Student: How can a binder cover a patch of methionines and aromatic rings while satisfying the basic side chains and polar loops around it? That is the problem at this site on a TfoX N-terminal domain-containing protein from Xanthomonadales.

The target is: MPRDRAIDLFRTVATHHGVKWTYDDSPKFGSNALRANGKIYAALTRSHRLLLKLPPARVKELLDGKRAEPMESGGRVMNGWITLTPDHADAWTALSDEARAFATTQTKRKRKSP

The starting minibinder, of 79 residues, is: NEEEEEEEEEELEIEKDALFLAIIDLRDDIKSSRAPRKKKRFFLRMLNRLERLLDKAKNLKELRIIKRGFKLVKRFFNQ

Computed backbone of the complex, before any changes:
């Protein structure tokens, strides 16, 4: 079943990132998401797709190469987000690594004070 | 009928996912902004409330109301 495959793939990603994750069938916001430095970089959607936050240039590269799909709503493409179906299962872990790295490198403010 | 109900349910799920991402993006923008700490806390609390409403939305009518609330929060933060 596509739902079960997506759950298994996302669990594999979470385990790879050292997160003990359990699928939450409830409608709770953010329960099926991975965070680095307080930022969500990956999430499993209710439509059983992996959402990843990546640098805009990387997103364009992936979409142009048909390695990922855009996230669209109302005819608008959401900048900085890609979607992956289980059909791209071989890419879930690698691109999730990229998303985690992006979330980590964007975080500053730990010791900076304007 | 059954076909219309399935279309409405699929559309609802897609649109809920999209609003979820928009909230994530705005939350990240607020966190990384140079806005005063109290302003950040106020708008982050507004987004938390919108997220809870989004979790409970059962139809496109409810979702539309939440979308309007989100647009206002985004507009006022960016003022």
């Amino acid at each position: 079943m596509p739902r079960d495959r997506a759950i298994d793939l996302f669990r594999t990603v979470a385990t790879h990132h050292g997160v003990k994750w359990t699928y939450d069938d409830s409608p709770k916001f953010g329960s099926n998401a991975l965070r680095a430095n307080g930022k969500i970089y990956a999430a499993l959607t209710r439509s059983h797709r992996l959402l990843l936050k990546l640098p805009p240039a990387r997103v364009k590269e992936l979409l142009d190469g048909k390695r990922a799909e855009p996230m669209e709503s109302g005819g608008r493409v959401m900048n900085g987000w890609i979607t992956l179906t289980p059909d791209h299962a071989d890419a879930w872990t690698a691109l999730s690594d990229e998303a985690r790295a992006f979330a980590t490198t964007q975080t500053k403010r730990k010791r900076k004070s304007p | 009928n059954e076909e219309e109900e399935e279309e409405e349910e699929e559309e609802l799920e897609i649109e809920k996912d999209a609003l979820f991402l928009a909230i994530i993006d705005l939350r990240d923008d607020i966190k990384s902004s140079r806005a005063p700490r109290k302003k950040k806390r106020f708008f982050l609390r507004m987004l938390n409330r919108l997220e809870r409403l989004l979790d409970k939305a059962k139809n496109l009518k409810e979702l539309r109301i939440i979308k309007r609330g989100f647009k206002l929060v985004k507009r006022f933060f960016n003022q």

Tutor: All structures here, and all verdicts on whether binding rises, falls or holds, are computed rather than measured. Each step alters the best design so far, the template, and is compared with it.

Student: What comes of D17W and L21W in helix 1, with L54Y in helix 2?

Tutor: The variant is predicted to bind more weakly. In the template, binder Asp17 hydrogen-bonds to target Ser47, and Leu21 nestles among target Leu51, Met71, Met78 and Trp81. Tryptophans may be too bulky there, but the variant has no reliable pose to check.

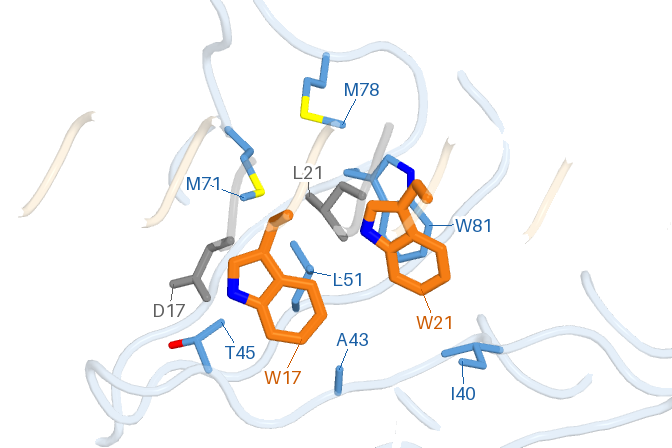
L21W and D17W near target Thr45, Leu51 and Trp81, with old side chains gray, new ones orange and target residues blue. The close-ups each come from a single predicted structure, whose polar contacts are dashed; the description keeps to bonds found in a majority of the models.

Student: And I14L, A22L and D25M in helix 1, with R34K in a loop?

Tutor: This is predicted to bind far more tightly and becomes the template. Leu14 now rests against target Arg49, and Leu22 against target Met78, which alanine only grazed. Met25 gives up aspartate's salt bridge to target Lys53 and hydrogen bond to target Trp81, but still lies against that ring. Lys34 makes no lasting contact. Broader nonpolar coverage probably helps, though no single substitution can take the credit.

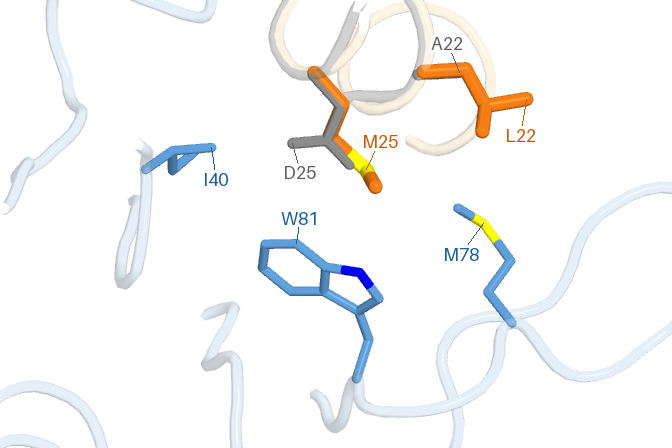
D25M and A22L by target Ile40, Met78 and Trp81, with the old binder laid onto the new pose.

Student: What about E15H, L21I, D55T and K67L, spread over all three helices?

Tutor: They are far inferior by the score, leaving the pose uncertain. Branching nearer the backbone may spoil the fit at binder position 21. Also at stake are Asp55's salt bridge to target Arg46 and the hydrogen bonds from Glu15 and Lys67 to target Gly74 and Ser73.

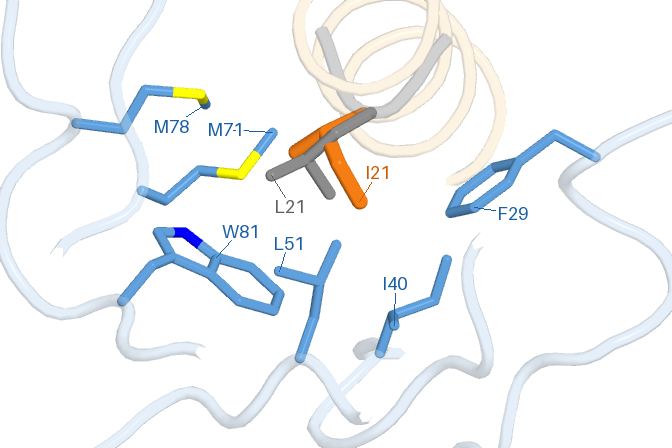
L21I among target Leu51, Met71, Met78 and Trp81.

Student: Suppose the step is D17S, L22P, D29S and K67E?

Tutor: It is predicted to bind far more weakly, with no dependable placement. Binder Asp17 hydrogen-bonds with target Thr45, Arg46 and Ser47, a network serine may be too short to sustain. Proline could also distort helix 1, and Ser29 cannot replace aspartate's salt bridge to target Lys39.

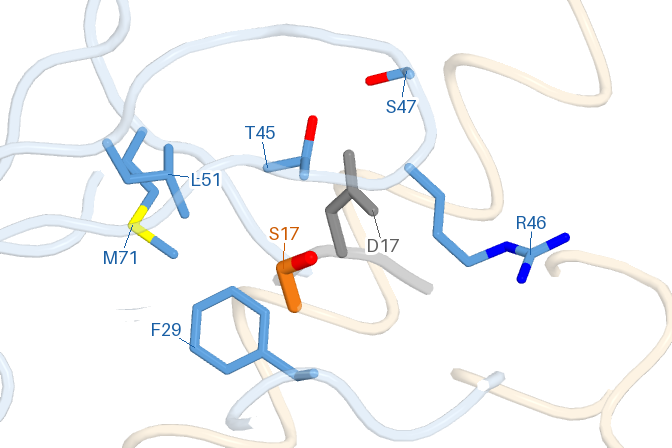
D17S beside target Thr45, Arg46 and Ser47.

Student: How do A18V, L21F and D28N fare, all in helix 1?

Tutor: By the score they are far inferior, and the new contacts are unresolved. Valine may crowd target Ser73, and phenylalanine may overfill leucine's pocket. Asparagine lacks the charge that pairs binder Asp28 with target Arg35.

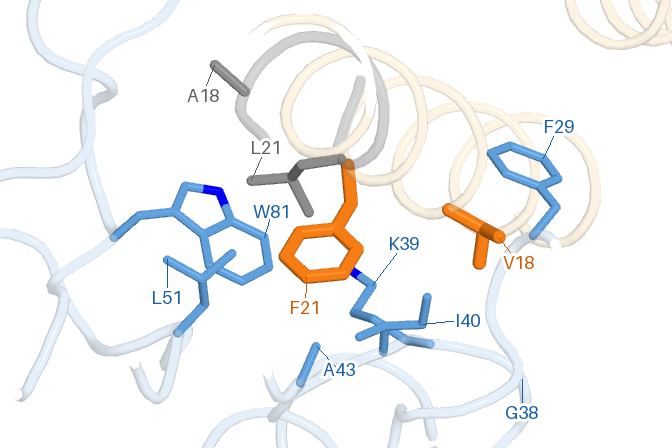
L21F and A18V, with target Phe29, Ile40, Leu51 and Trp81.

Student: What if L14I and M25D restore two starting residues?

Tutor: That design is predicted to bind far more weakly. Ile14 leaves target Arg49, Asp25 loses hold of target Trp81, and binder Asp17 sheds its hydrogen bonds to target Thr45 and Ser47. So Leu14, Met25 or both appear important to the earlier gain.

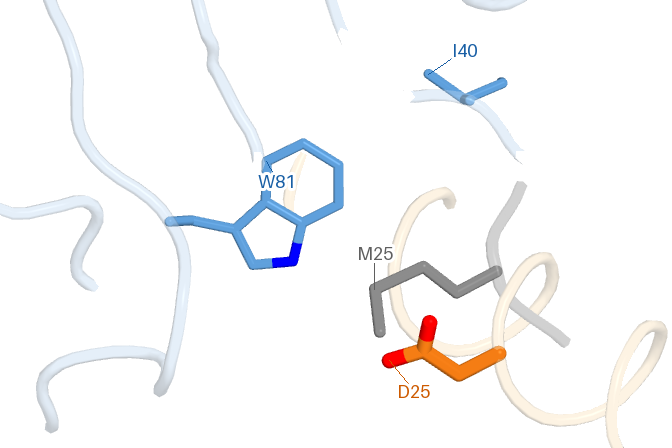
M25D near target Ile40 and Trp81.

Student: And L14E with D28L?

Tutor: The pair is far inferior by the score. No trustworthy pose emerges, but Leu28 cannot form a salt bridge with target Arg35, and glutamate may be a poor substitute for leucine along the hydrocarbon stem of target Arg49, despite its complementary charge.

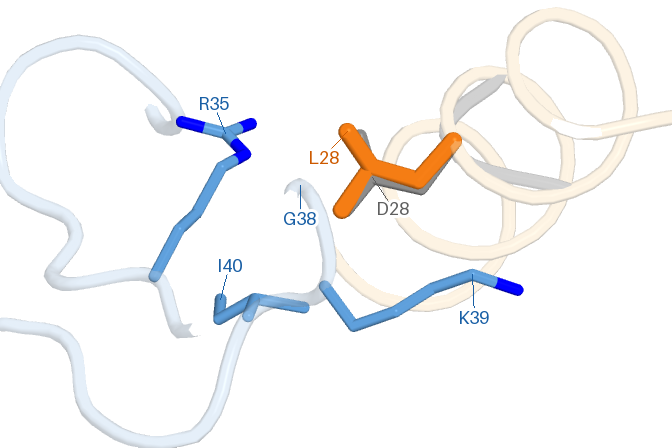
D28L by target Arg35, Lys39 and Ile40, with the variant laid onto the earlier design's pose.

Student: L21M and M25V keep both positions nonpolar. What happens?

Tutor: The result is inferior by the score. Met21 keeps leucine's partners except target Met71, while Val25 only brushes target Ile40 and Trp81. Shape and reach seem to matter as well as greasiness.

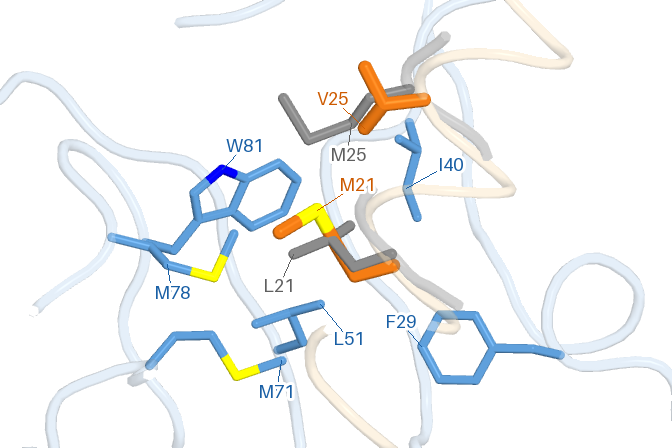
L21M and M25V with target Leu51, Met71, Met78 and Trp81.

Student: What about I24A, K38R and K67R, one in each helix?

Tutor: This variant is predicted to bind more tightly, and all three substitutions enter the template. Ala24 only skims target Phe29, Gly30 and Ile40, where isoleucine sat snugly. Arg67 keeps the hydrogen bond to target Ser73 and adds contact with Gly74 beside it, while Arg38 stays unengaged. Binder Glu10, Ala18 and Leu21 gain target Arg49, Met71 and Phe29, respectively. Perhaps the smaller residue lets helix 1 settle differently, but its effect is not isolated.

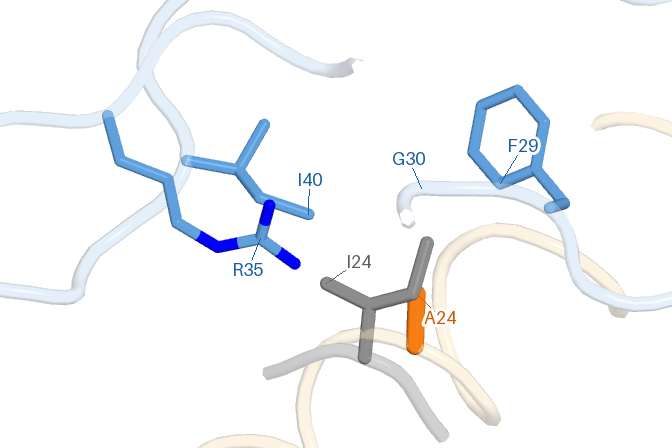
I24A facing target Phe29, Gly30 and Ile40.

Student: How about R27L and D28M in helix 1, with E51V in helix 2?

Tutor: Together they are far inferior by the score. Met28 touches target Arg35 and Ile40 but forfeits the salt bridge. Leu27 loses target Lys28, and Val51 loses glutamate's hydrogen bond to the backbone of target Phe29. Nonpolar contact apparently cannot repay those losses.

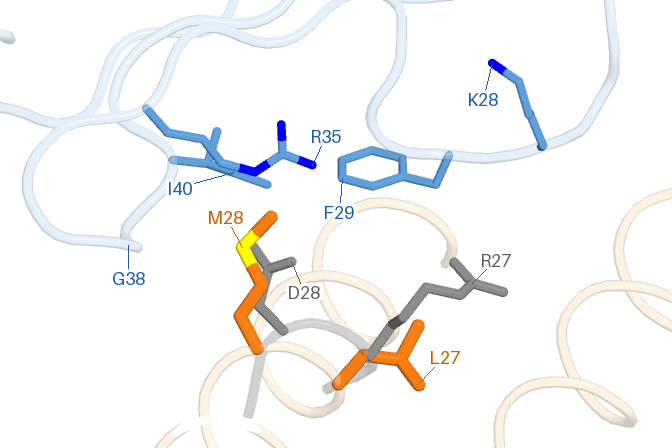
D28M and R27L near target Lys28, Arg35 and Ile40.

Student: And E15L, L21A and M25L?

Tutor: They yield a design predicted to bind far more weakly. Ala21 retains only target Phe29, vacating the hydrophobic pocket, and Leu15 cannot keep the hydrogen bond to target Gly74. Leu25 still meets target Trp81, so the emptied pocket is the likeliest cause.

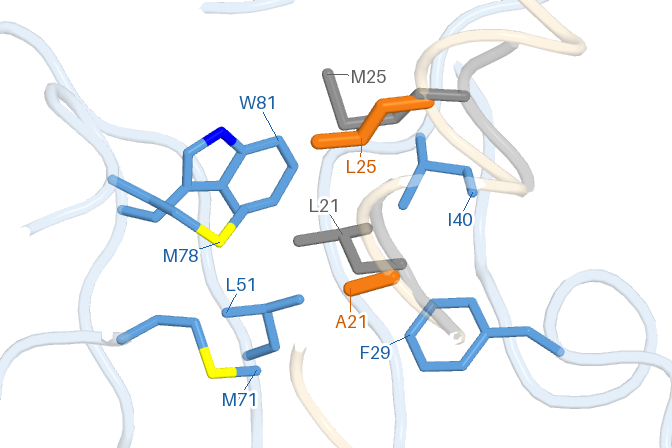
L21A and M25L with target Phe29, Leu51, Met78 and Trp81.

Student: What follows from E15I, A18K, A24R and E51D?

Tutor: This step is far inferior by the score, with no settled pose. Binder Ala18 lies against target Met71 and Ser73, and Ala24 near target Phe29 and Ile40, so long charged replacements may not fit. The hydrogen bonds from binder Glu15 and Glu51 to the target's backbone are also at risk.

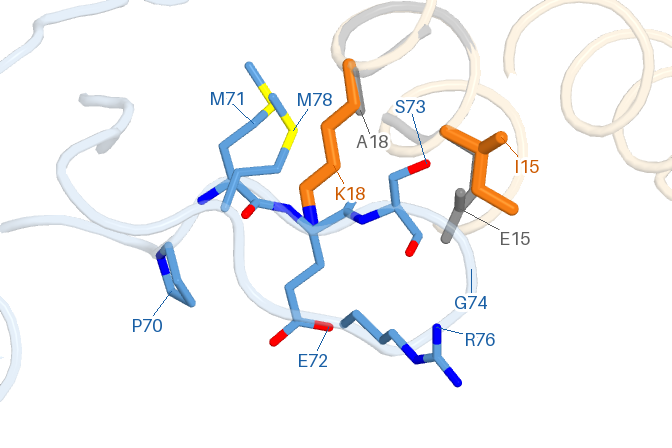
A18K and E15I by target Met71, Ser73 and Gly74, with the variant laid onto the earlier design's pose.

Student: What do E10S and F20D do in helix 1?

Tutor: They are about level by the score, so the template stays. Ser10 loses the salt bridge to target Arg49. Asp20 still touches target Phe29 and forms a salt bridge with target Arg46, against which phenylalanine rested. Gain and loss may cancel, or both may be small.

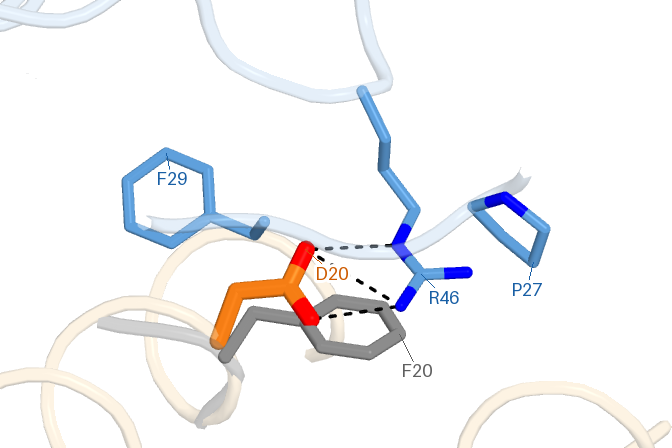
F20D beside target Pro27, Phe29 and Arg46.

Student: And E13L and L14I, with N48F and E51N in helix 2?

Tutor: That combination is predicted to bind more weakly. Ile14 hardly reaches target Arg49, and Asn51 loses the hydrogen bond to target Phe29 while loosening from target Pro27 and Lys28. Neither Leu13 nor Phe48 finds a steady partner that might compensate.

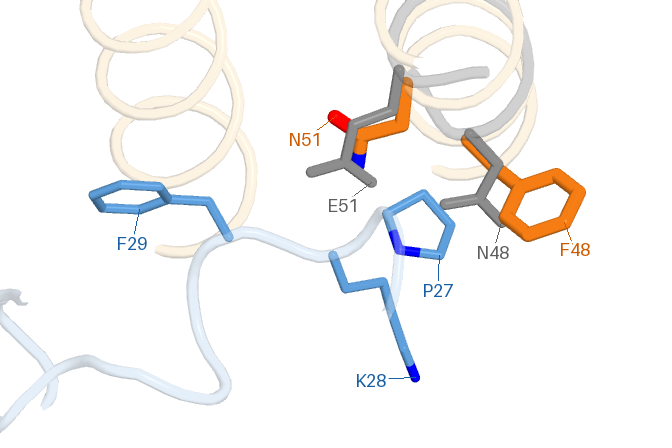
E51N and N48F near target Pro27, Lys28 and Phe29.

Student: What about E13A and F20Y in helix 1?

Tutor: The pair is superior by the score and joins the template. Ala13, like glutamate, only grazes target Ser47, and Tyr20 keeps the ring's contacts with target Phe29 and Arg46. That arginine switches its salt bridge from binder Asp55 to Glu51, and binder Leu21 loses target Phe29. These contacts do not clearly explain the gain.

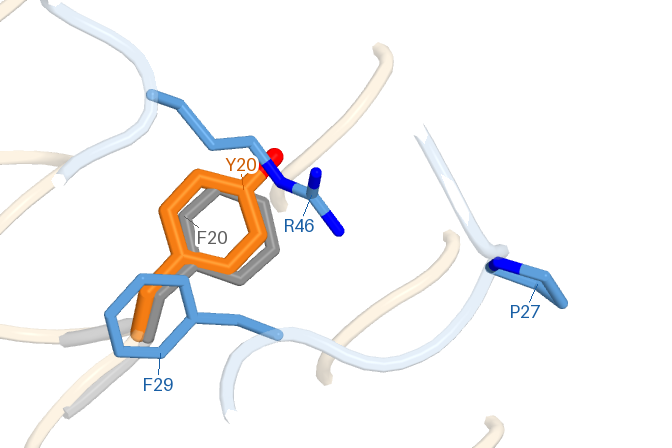
F20Y beside target Pro27, Phe29 and Arg46.

Student: How do L14S, A18I, L22V and E51R compare?

Tutor: The variant is predicted to bind far more weakly. Ser14 loses target Arg49 and Ile18 makes only glancing contacts, though Val22 retains target Met78. Arg51 trades a salt bridge with target Arg46 for likely repulsion near target Lys28. Binder Asp17 also loses hydrogen bonds to target Thr45 and Ser47, suggesting a shifted helix.

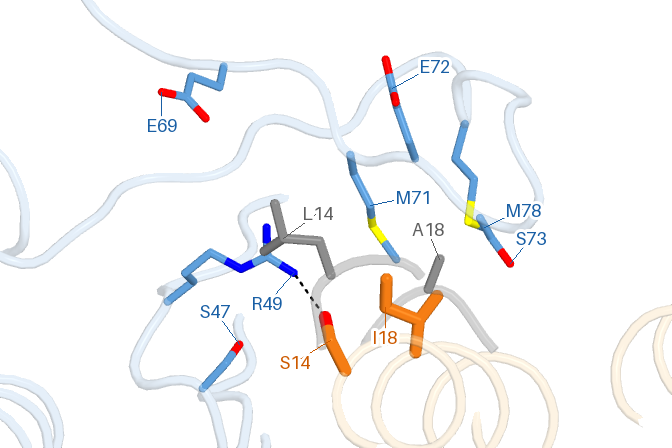
A18I and L14S with target Ser47, Arg49, Met71 and Ser73.

Student: And L14I and A18L, with R67M in helix 3?

Tutor: By the score, they are far inferior. Leu18 adds contact with target Met78, but Ile14 loosens from target Arg49, and Met67 loses arginine's hold on target Ser73 and Gly74. Those losses may outweigh the extra packing, or leucine may itself crowd the site.

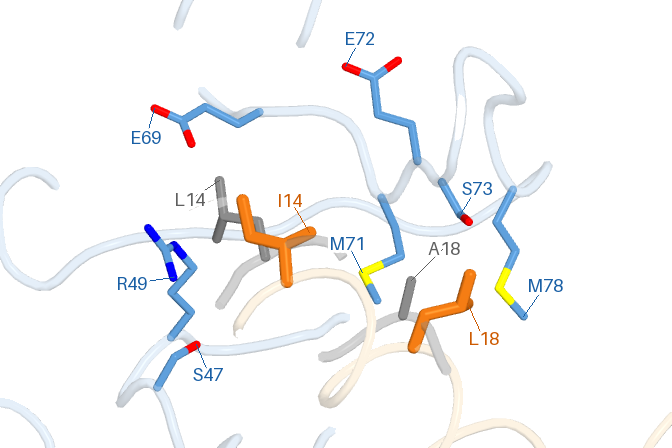
A18L and L14I with target Arg49, Met71, Ser73 and Met78.

Student: Which design is best overall?

Tutor: The one carrying E13A, I14L, F20Y, A22L, I24A, D25M, R34K, K38R and K67R. It is predicted to bind far more tightly than the start, with a confidently modelled interface.

Its sequence is: NEEEEEEEEEELALEKDALYLLIAMLRDDIKSSKAPRRKKRFFLRMLNRLERLLDKAKNLKELRIIRRGFKLVKRFFNQ

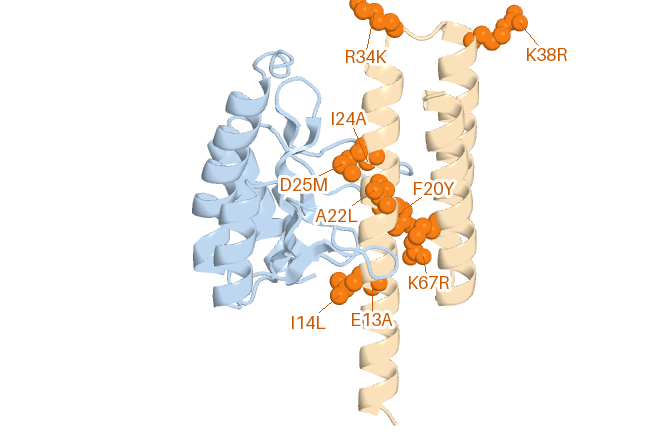
The final complex, target pale blue and binder pale orange, with side chains that differ from the start as orange spheres.

Student: So what does this target want from a binder?

Tutor: The predictions favor a fitted nonpolar face on helix 1: Leu21 in the pocket of target Leu51, Met71, Met78 and Trp81, with Leu14, Leu22 and Met25 against target Arg49, Met78 and Trp81, respectively. They favor small alanines at binder positions 18 and 24, and Tyr20 against target Phe29 and Arg46, although aspartate seems tolerated there.

Around that face they favor polar partners: Asp17 for target Thr45 and Ser47, Asp28 for target Arg35, Glu51 for target Arg46 and the Phe29 backbone, and Glu15 and Arg67 for the target's loop at Ser73 and Gly74. They argue against reshaping binder Leu21, replacing Leu14, enlarging Ala18, putting proline in helix 1 or stripping away those polar partners. Because the substitutions come in groups, each single-position preference remains an inference.